# Swapping side chains in a minibinder against an aldolase

The target is 2,4-dihydroxyhept-2-ene-1,7-dioic acid aldolase, or possibly one domain of it. Its site combines helices and a loop, with many basic and aromatic side chains.

Target sequence: MTDTPVIAHGLARCEKPEKYIQQLVKHWGHKMATAYDEGDGMGTFPFSDTTSAVMTARPEGIAITLTTADAESNVHMRGVIERHIDRFAFREAPLTYEWSEQ

Starting minibinder, 94 residues: IRRVAEFLKNPMGASYEEWLDANFDLAKLTRTLERKVKAGGSPKAPEWLERLNGVYSVLDPVLDLILDGKATAGSFEAMRRAFEEFLRVNAEVN

Predicted complex (target, then binder):
């Protein structure tokens, strides 16, 4: 079996993507070495050695790149990410999520 | 409602998770009531929605303080007042 990572690209349509990304960076920063780049509106989330996400603010919402060890983990982590974004985006929730695999 | 009420009884020693859960719980309650008010046809809906926006106006900045580890006794008191206002609107609607 190859250990080729699975990469998914998501879009969460919302009105305040920078706000929600910054809140997530702070929240998960209690558990891992998250970072936020104000110039790019980009948050990084190193969940584990094999699971990580990058979230980037776009005019239409949050662009998400999710890397996991396998497809099952990717589907699981999409759910985790969606539930957390929805919590912080409570005035807009539930958001609409579009996902595709690379 | 119960978890928010319980949080508000013990302002000292609240953990990050307790602050966060209480804030999110009240936000969810407010959202649910907001949706009910919008779906109804009451002539009081504009007043109720304005008051619920007042609850959100407290919860948003308190959430930011919680995330930064800077929530204070003032933050707690603001949440208590917001919860009391939510309860008043909820009683008027129902």
């Amino acid at each position: 079996m190859t250990d080729t990572p699975v990469i998914a690209h998501g879009l969460a349509r919302c009105e305040k993507p920078e706000k929600y990304i910054q809140q997530l960076v702070k929240h998960w920063g209690h558990k891992m070495a998250t970072a936020y780049d104000e110039g790019d509106g980009m948050g990084t989330f190193p969940f584990s050695d094999t699971t990580s996400a990058v979230m980037t603010a776009r005019p239409e919402g949050i662009a998400i790149t999710l890397t996991t060890a396998d497809a099952e983990s990717n589907v699981h982590m999409r759910g985790v990410i969606e539930r957390h974004i929805d919590r912080f985006a409570f005035r807009e929730a539930p958001l609409t999520y579009e996902w595709s695999e690379q | 409602i119960r978890r928010v009420a319980e949080f508000l009884k013990n302002p000292m020693g609240a953990s990050y998770e307790e602050w966060l859960d209480a804030n999110f719980d009240l936000a969810k309650l407010t959202r649910t009531l907001e949706r009910k008010v919008k779906a109804g046809g009451s002539p009081k809906a504009p007043e109720w929605l304005e008051r619920l926006n007042g609850v959100y106006s407290v919860l948003d900045p308190v959430l930011d303080l919680i995330l930064d580890g800077k929530a204070t006794a003032g933050s707690f008191e603001a949440m208590r007042r917001a919860f009391e206002e939510f309860l008043r609107v909820n009683a008027e609607v129902n």

The target's helices contribute Lys19, Gln23, Lys26, His27, His30, Lys31, Arg87 and Phe88 to the site, and the loop adds Phe90 through Pro94. The binder faces them with its second and third helices.

All structures here are computer models, and every effect on binding is predicted from them rather than measured. Each candidate is made from, and compared with, the best design so far, called the parent sequence.

## F24W+D60Y

What happens with large aromatics at binder positions 24 and 60? The candidate ranks far worse and is dropped. In helix 2, Phe24 rests against target Arg87 and Phe88, whereas tryptophan meets Asp86 and Arg87. In helix 3, Tyr60 reaches target Phe90 and Arg91 but gives up the aspartate's salt bridge to Lys19. Binder Arg31 also loses its hydrogen bond to the Phe90 backbone. Either swap could be responsible.

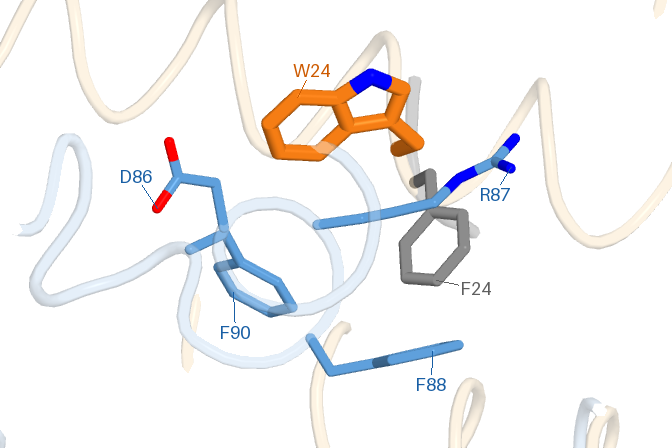
F24W near target Asp86, Arg87, Phe88 and Phe90, with the old side chain gray, the new one orange and target residues blue. Throughout, dashed lines are the polar contacts of just the one model drawn; the text counts only contacts that most of the models share.

## D68E

Does a longer acid at binder position 68 matter? The ranking hardly moves, so the parent sequence stays. From helix 3, both acids lie against target Lys26 and form a salt bridge with it, perhaps because the flexible lysine accommodates either length.

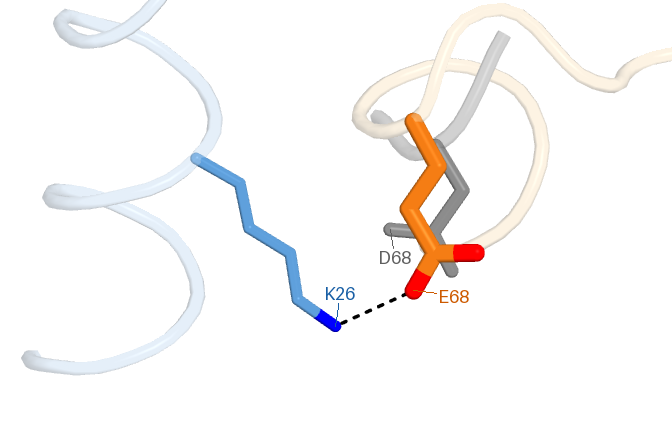
D68E beside target Lys26.

## L67S

How does serine fare in place of the binder's Leu67? The modelled interaction gets much weaker, and leucine stays. This helix 3 residue nestles among target Gln23, Lys26, His27 and Phe88. With serine, the binder has no reliable placement, which suggests that it depends on the leucine's nonpolar bulk.

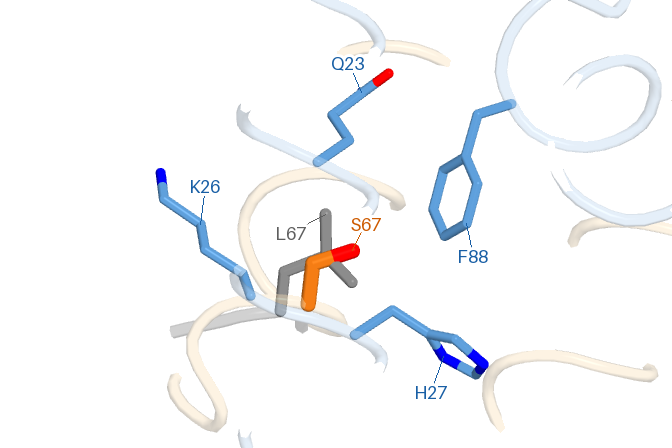
L67S among target Gln23, Lys26, His27 and Phe88.

## T32E

What does a negative charge do at binder position 32? The candidate ranks about level and is not kept. Neither threonine nor glutamate holds a steady target contact from this spot in helix 2. Binder Arg31 loses its hydrogen bond to the target's Phe90 backbone, at no evident cost.

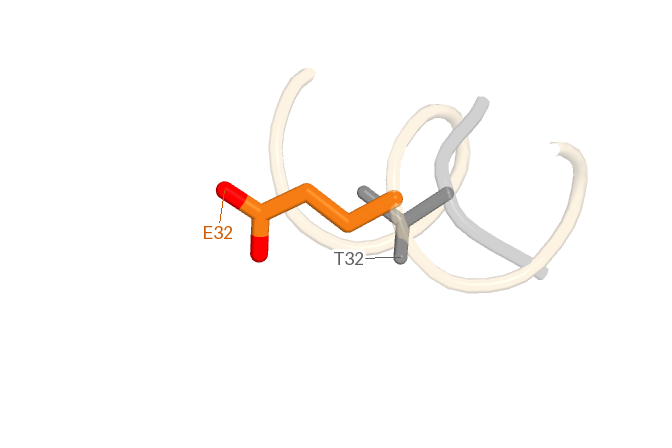
T32E, with no target residue near enough to draw.

## Y56L

What if the binder's Tyr56 becomes leucine? This ranks better and becomes the parent sequence. Leucine, in helix 3, keeps the packing against target Phe90 and Arg91. Around it, binder Arg31 and Asp60 now touch Phe90, and binder Ser57 hydrogen-bonds to Arg91. The smaller side chain may let its neighbours settle closer to the loop.

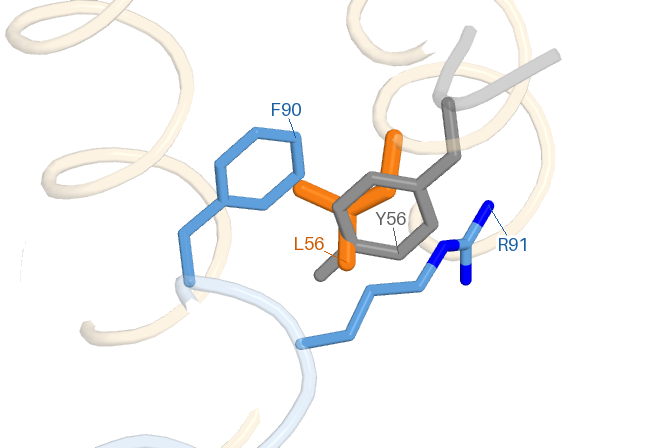
Y56L beside target Phe90 and Arg91.

## L67K

Can lysine stand in for the binder's Leu67? The candidate ranks far worse and is set aside. No trustworthy arrangement of the complex emerges, so lysine's contacts are unknown. A positive charge probably sits poorly where leucine meets target Phe88 and the already positive Lys26.

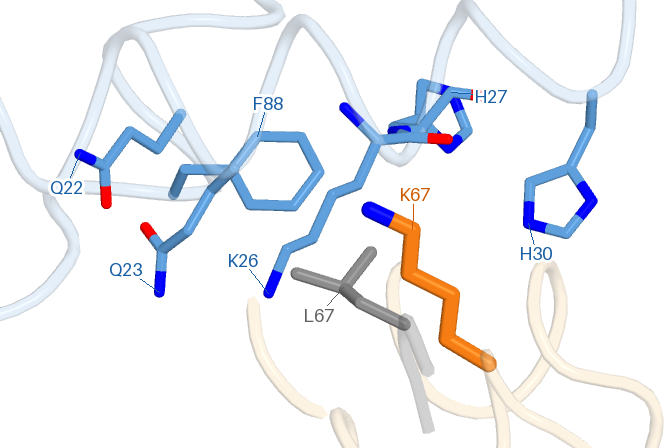
L67K laid onto the earlier design's pose, near target Gln23, Lys26, His27, His30 and Phe88.

## L67T

How about threonine at the same position? The modelled interaction gets weaker, so Leu67 remains. Threonine still touches target Phe88 but no longer reaches Gln23, Lys26 or His27. New packing elsewhere, of binder Leu63 on target Phe90 and binder Asp68 on target Lys26, apparently cannot make up for the shorter side chain.

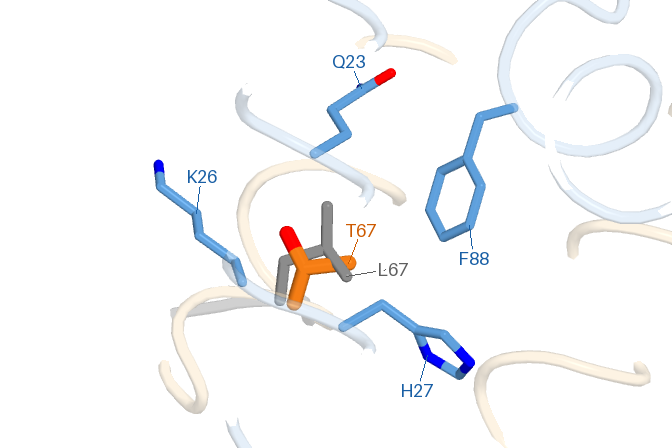
L67T with target Gln23, Lys26, His27 and Phe88.

## D60E

What comes of lengthening the binder's Asp60 to glutamate? The modelled interaction gets stronger, and the swap joins the parent sequence. Both acids form salt bridges with target Lys19 and Arg91 and lie against Phe90 and Arg91, so the contacts alone do not explain the gain. The extra methylene may allow a more relaxed geometry.

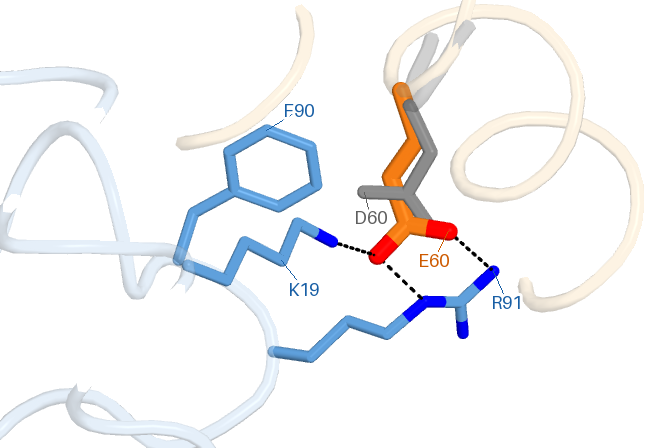
D60E with target Lys19, Phe90 and Arg91.

## W48Y

Does it matter whether binder position 48 is tryptophan or tyrosine? The ranking is essentially unchanged, and Trp48 stays. Neither ring engages the target consistently from this part of helix 3.

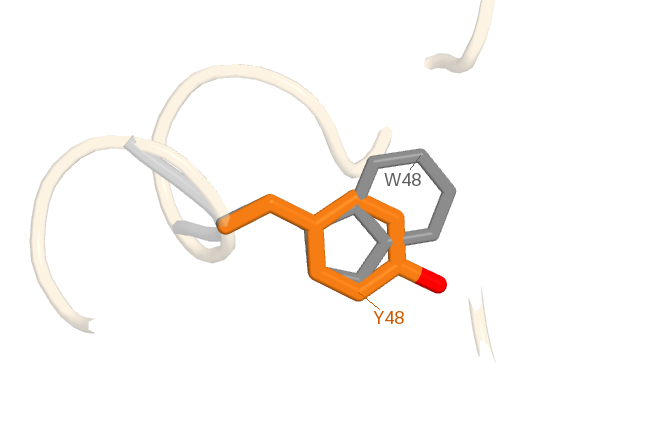
W48Y, with no target residue close enough to show.

## R31M+L56F

How does the binder do with methionine at 31 and phenylalanine at 56? It ranks worse, and neither swap is kept. Arg31, in helix 2, hydrogen-bonds to the backbone of target Phe90 and Ala93. Methionine preserves the packing on the loop but cannot donate those bonds, while Phe56 touches target Arg91 and misses Phe90.

Binder Asn53 and Ser57 also lose their hydrogen bonds to Arg91, and binder Glu60 leaves Phe90, although binder Glu34 gains a salt bridge to Arg91. The network around the loop seems disturbed, by either swap or both.

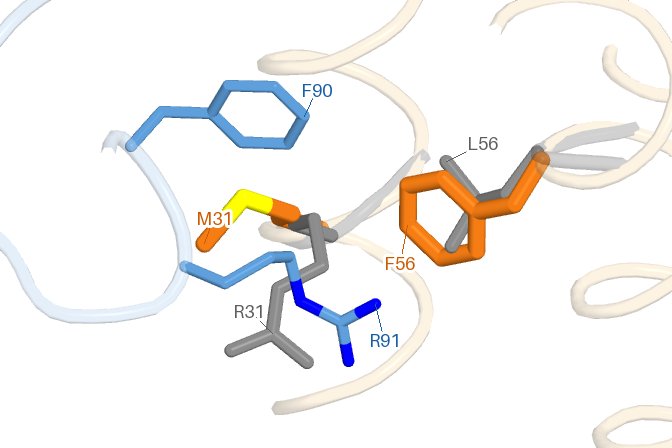
R31M+L56F near target Phe90 and Arg91, with the old binder laid onto the new pose.

## D64P+L67F

What follows from proline at 64 and phenylalanine at 67 in the binder? The modelled interaction becomes far weaker, and the pair is discarded. Phe67 keeps leucine's partners and adds a backbone hydrogen bond to target His30, but Pro64 loses the aspartate's hydrogen bond to target Gln23. Binder Leu56 and Leu63 also part from target Arg91 and Phe88, respectively. Proline may distort helix 3, though crowding by the larger ring is possible too.

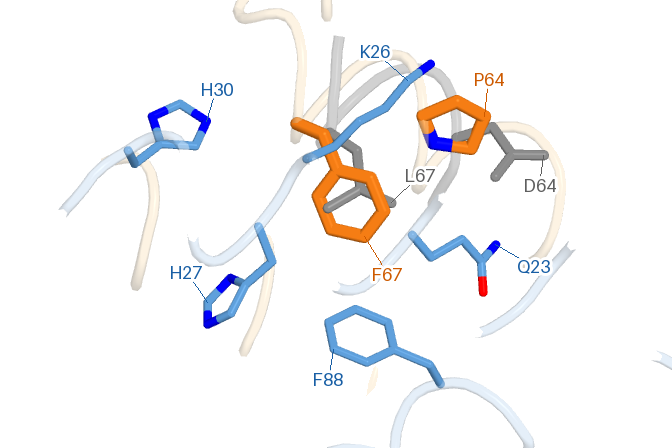
D64P+L67F with target Gln23, Lys26, His27, His30 and Phe88.

## N53D

Is an acid any different from an amide at binder position 53? The two rank about the same, so Asn53 stays in helix 3. Its hydrogen bond to target Arg91 becomes a salt bridge with aspartate. The added attraction may be offset by the cost of pulling water away from a charged group.

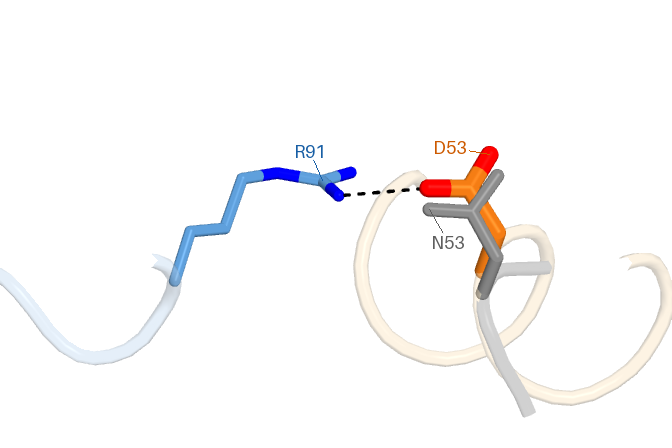
N53D beside target Arg91.

## Y16H+E17W

What do histidine at 16 and tryptophan at 17 do to the binder? The candidate ranks far worse and goes no further. In helix 2, Tyr16 hydrogen-bonds to target His27 and lies against His27 and His30, while the shorter histidine finds no lasting contact. Trp17 does reach His27, where Glu17 only grazes target Lys31. Losing the tyrosine is a plausible cause, but it is not tested alone.

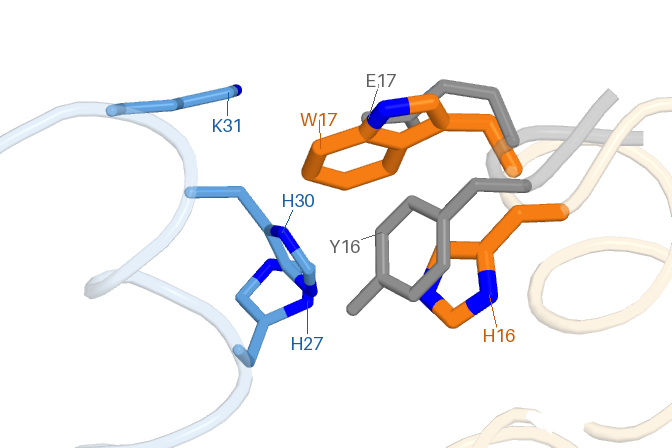
Y16H+E17W near target His27, His30 and Lys31.

## I1P+N23L

And with proline at binder position 1 and leucine at 23? The candidate ranks better, and both swaps are carried forward. The contacts offer no explanation. Position 1, in a loop, has no steady target partner either way, and position 23, in helix 2, only brushes target Phe90 before and after. Leucine's preference for helices might help, but neither swap can take sole credit.

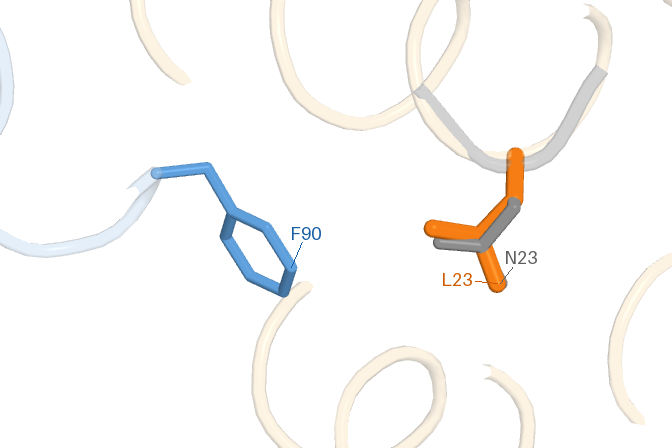
N23L near target Phe90.

## G40A+N53D

How does aspartate at binder position 53 fare alongside alanine at 40? The ranking holds about steady, and the parent sequence is retained. Position 40, in helix 2, makes no regular contact in either form. Asp53 forms a salt bridge and a backbone hydrogen bond with target Arg91, and binder Phe24 reaches target Phe90, yet these additions bring no clear benefit.

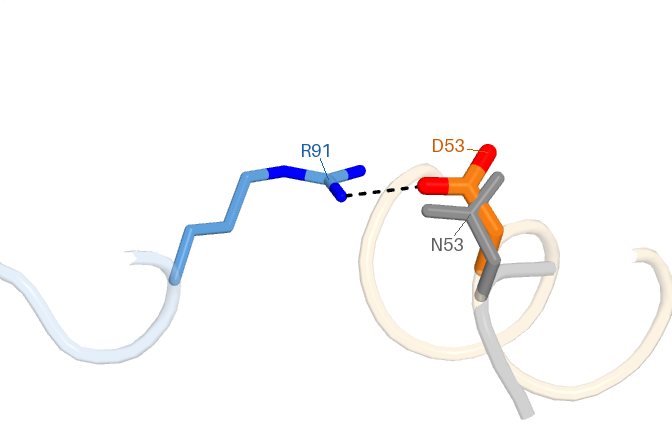
N53D next to target Arg91.

## F24M+N53M

What if the binder's Phe24 and Asn53 both become methionine? The modelled interaction weakens sharply, so both originals stay. In the parent sequence, Phe24 sits against target Arg87 and Phe88, and Asn53 hydrogen-bonds to target Arg91. The candidate cannot be positioned with confidence, which could reflect losing the flat ring, the polar amide or both.

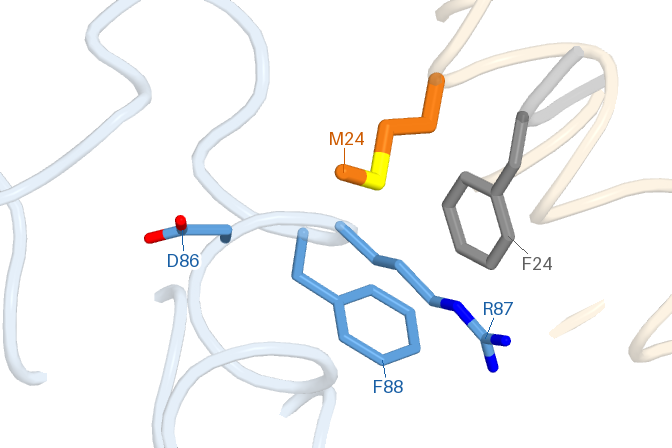
F24M with target Asp86, Arg87 and Phe88.

## W19T+D64E

Where do threonine at 19 and glutamate at 64 take the binder? The modelled interaction gets stronger, making this the parent sequence. Position 19, in helix 2, lacks a steady target contact before and after. Glu64 keeps the hydrogen bond to target Gln23 and adds a salt bridge to Lys26, while binder Phe24 gains contact with target Phe90. The longer acid's reach is a reasonable explanation, though W19T may contribute.

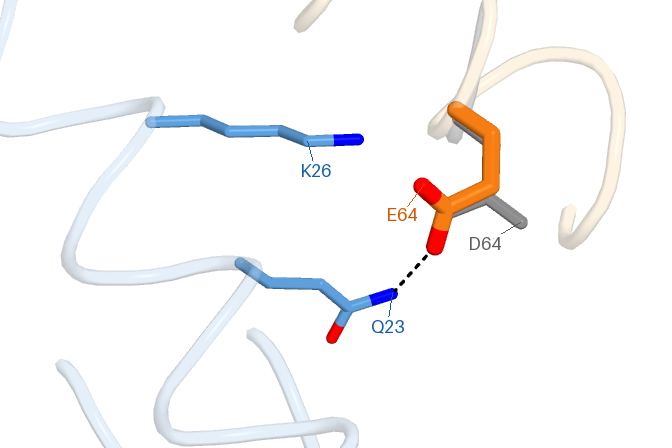
D64E with target Gln23 and Lys26.

## S57E

What does glutamate do in place of the binder's Ser57? The result is about a tie, and serine stays in helix 3. Its hydrogen bond to target Arg91 gives way to a glancing contact, and binder Leu56 also loses touch with Arg91. The contacts do not reveal why these losses cost so little.

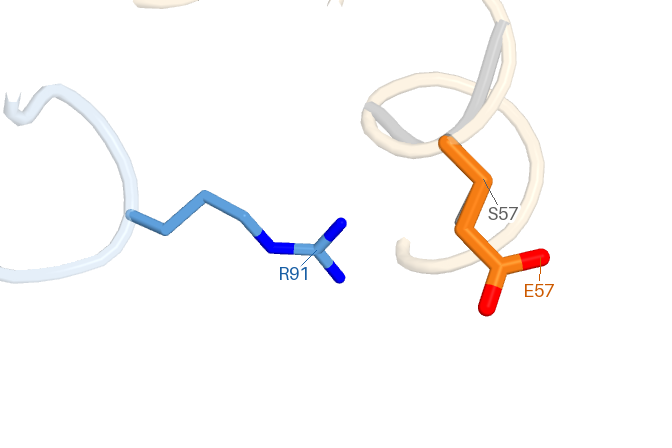
S57E beside target Arg91.

## I1P+W19T+N23L+Y56L+D60E+D64E

The best design overall carries these six swaps. It ranks far better than the start, and its interface is predicted with confidence.

Final sequence: PRRVAEFLKNPMGASYEETLDALFDLAKLTRTLERKVKAGGSPKAPEWLERLNGVLSVLEPVLELILDGKATAGSFEAMRRAFEEFLRVNAEVN

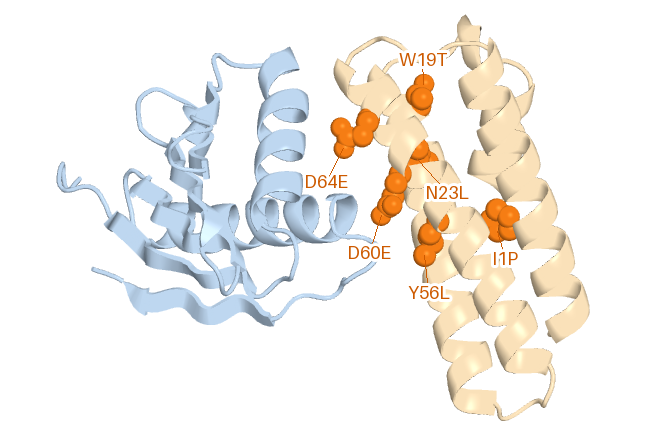
The final complex, with the target pale blue, the binder pale orange and the side chains that differ from the start as orange spheres.

## What this target wants

Against the target's helices, the predictions favor leucine at binder position 67, among target Gln23, Lys26, His27 and Phe88. They also support keeping binder Tyr16 on target His27 and His30, and binder Phe24 on target Arg87, Phe88 and Phe90, although the evidence for both rings comes from paired swaps.

At the target's Phe90 and Arg91, the favored binder packs with leucine rather than tyrosine at 56 and keeps Arg31 to hydrogen-bond to the loop backbone. Polar residues at 53 and 57 face Arg91, and making them acidic adds nothing clear. The best-ranked design meets the site's positive charges with Glu60 at target Lys19 and Arg91, Glu64 and Asp68 at target Lys26, Glu17 at target Lys31 and Asp21 at target Arg87.

The predictions argue against small polar residues or lysine at binder position 67. Less directly, they warn against proline within helix 3 and against giving up Arg31, the acid at 60, Tyr16 or Phe24.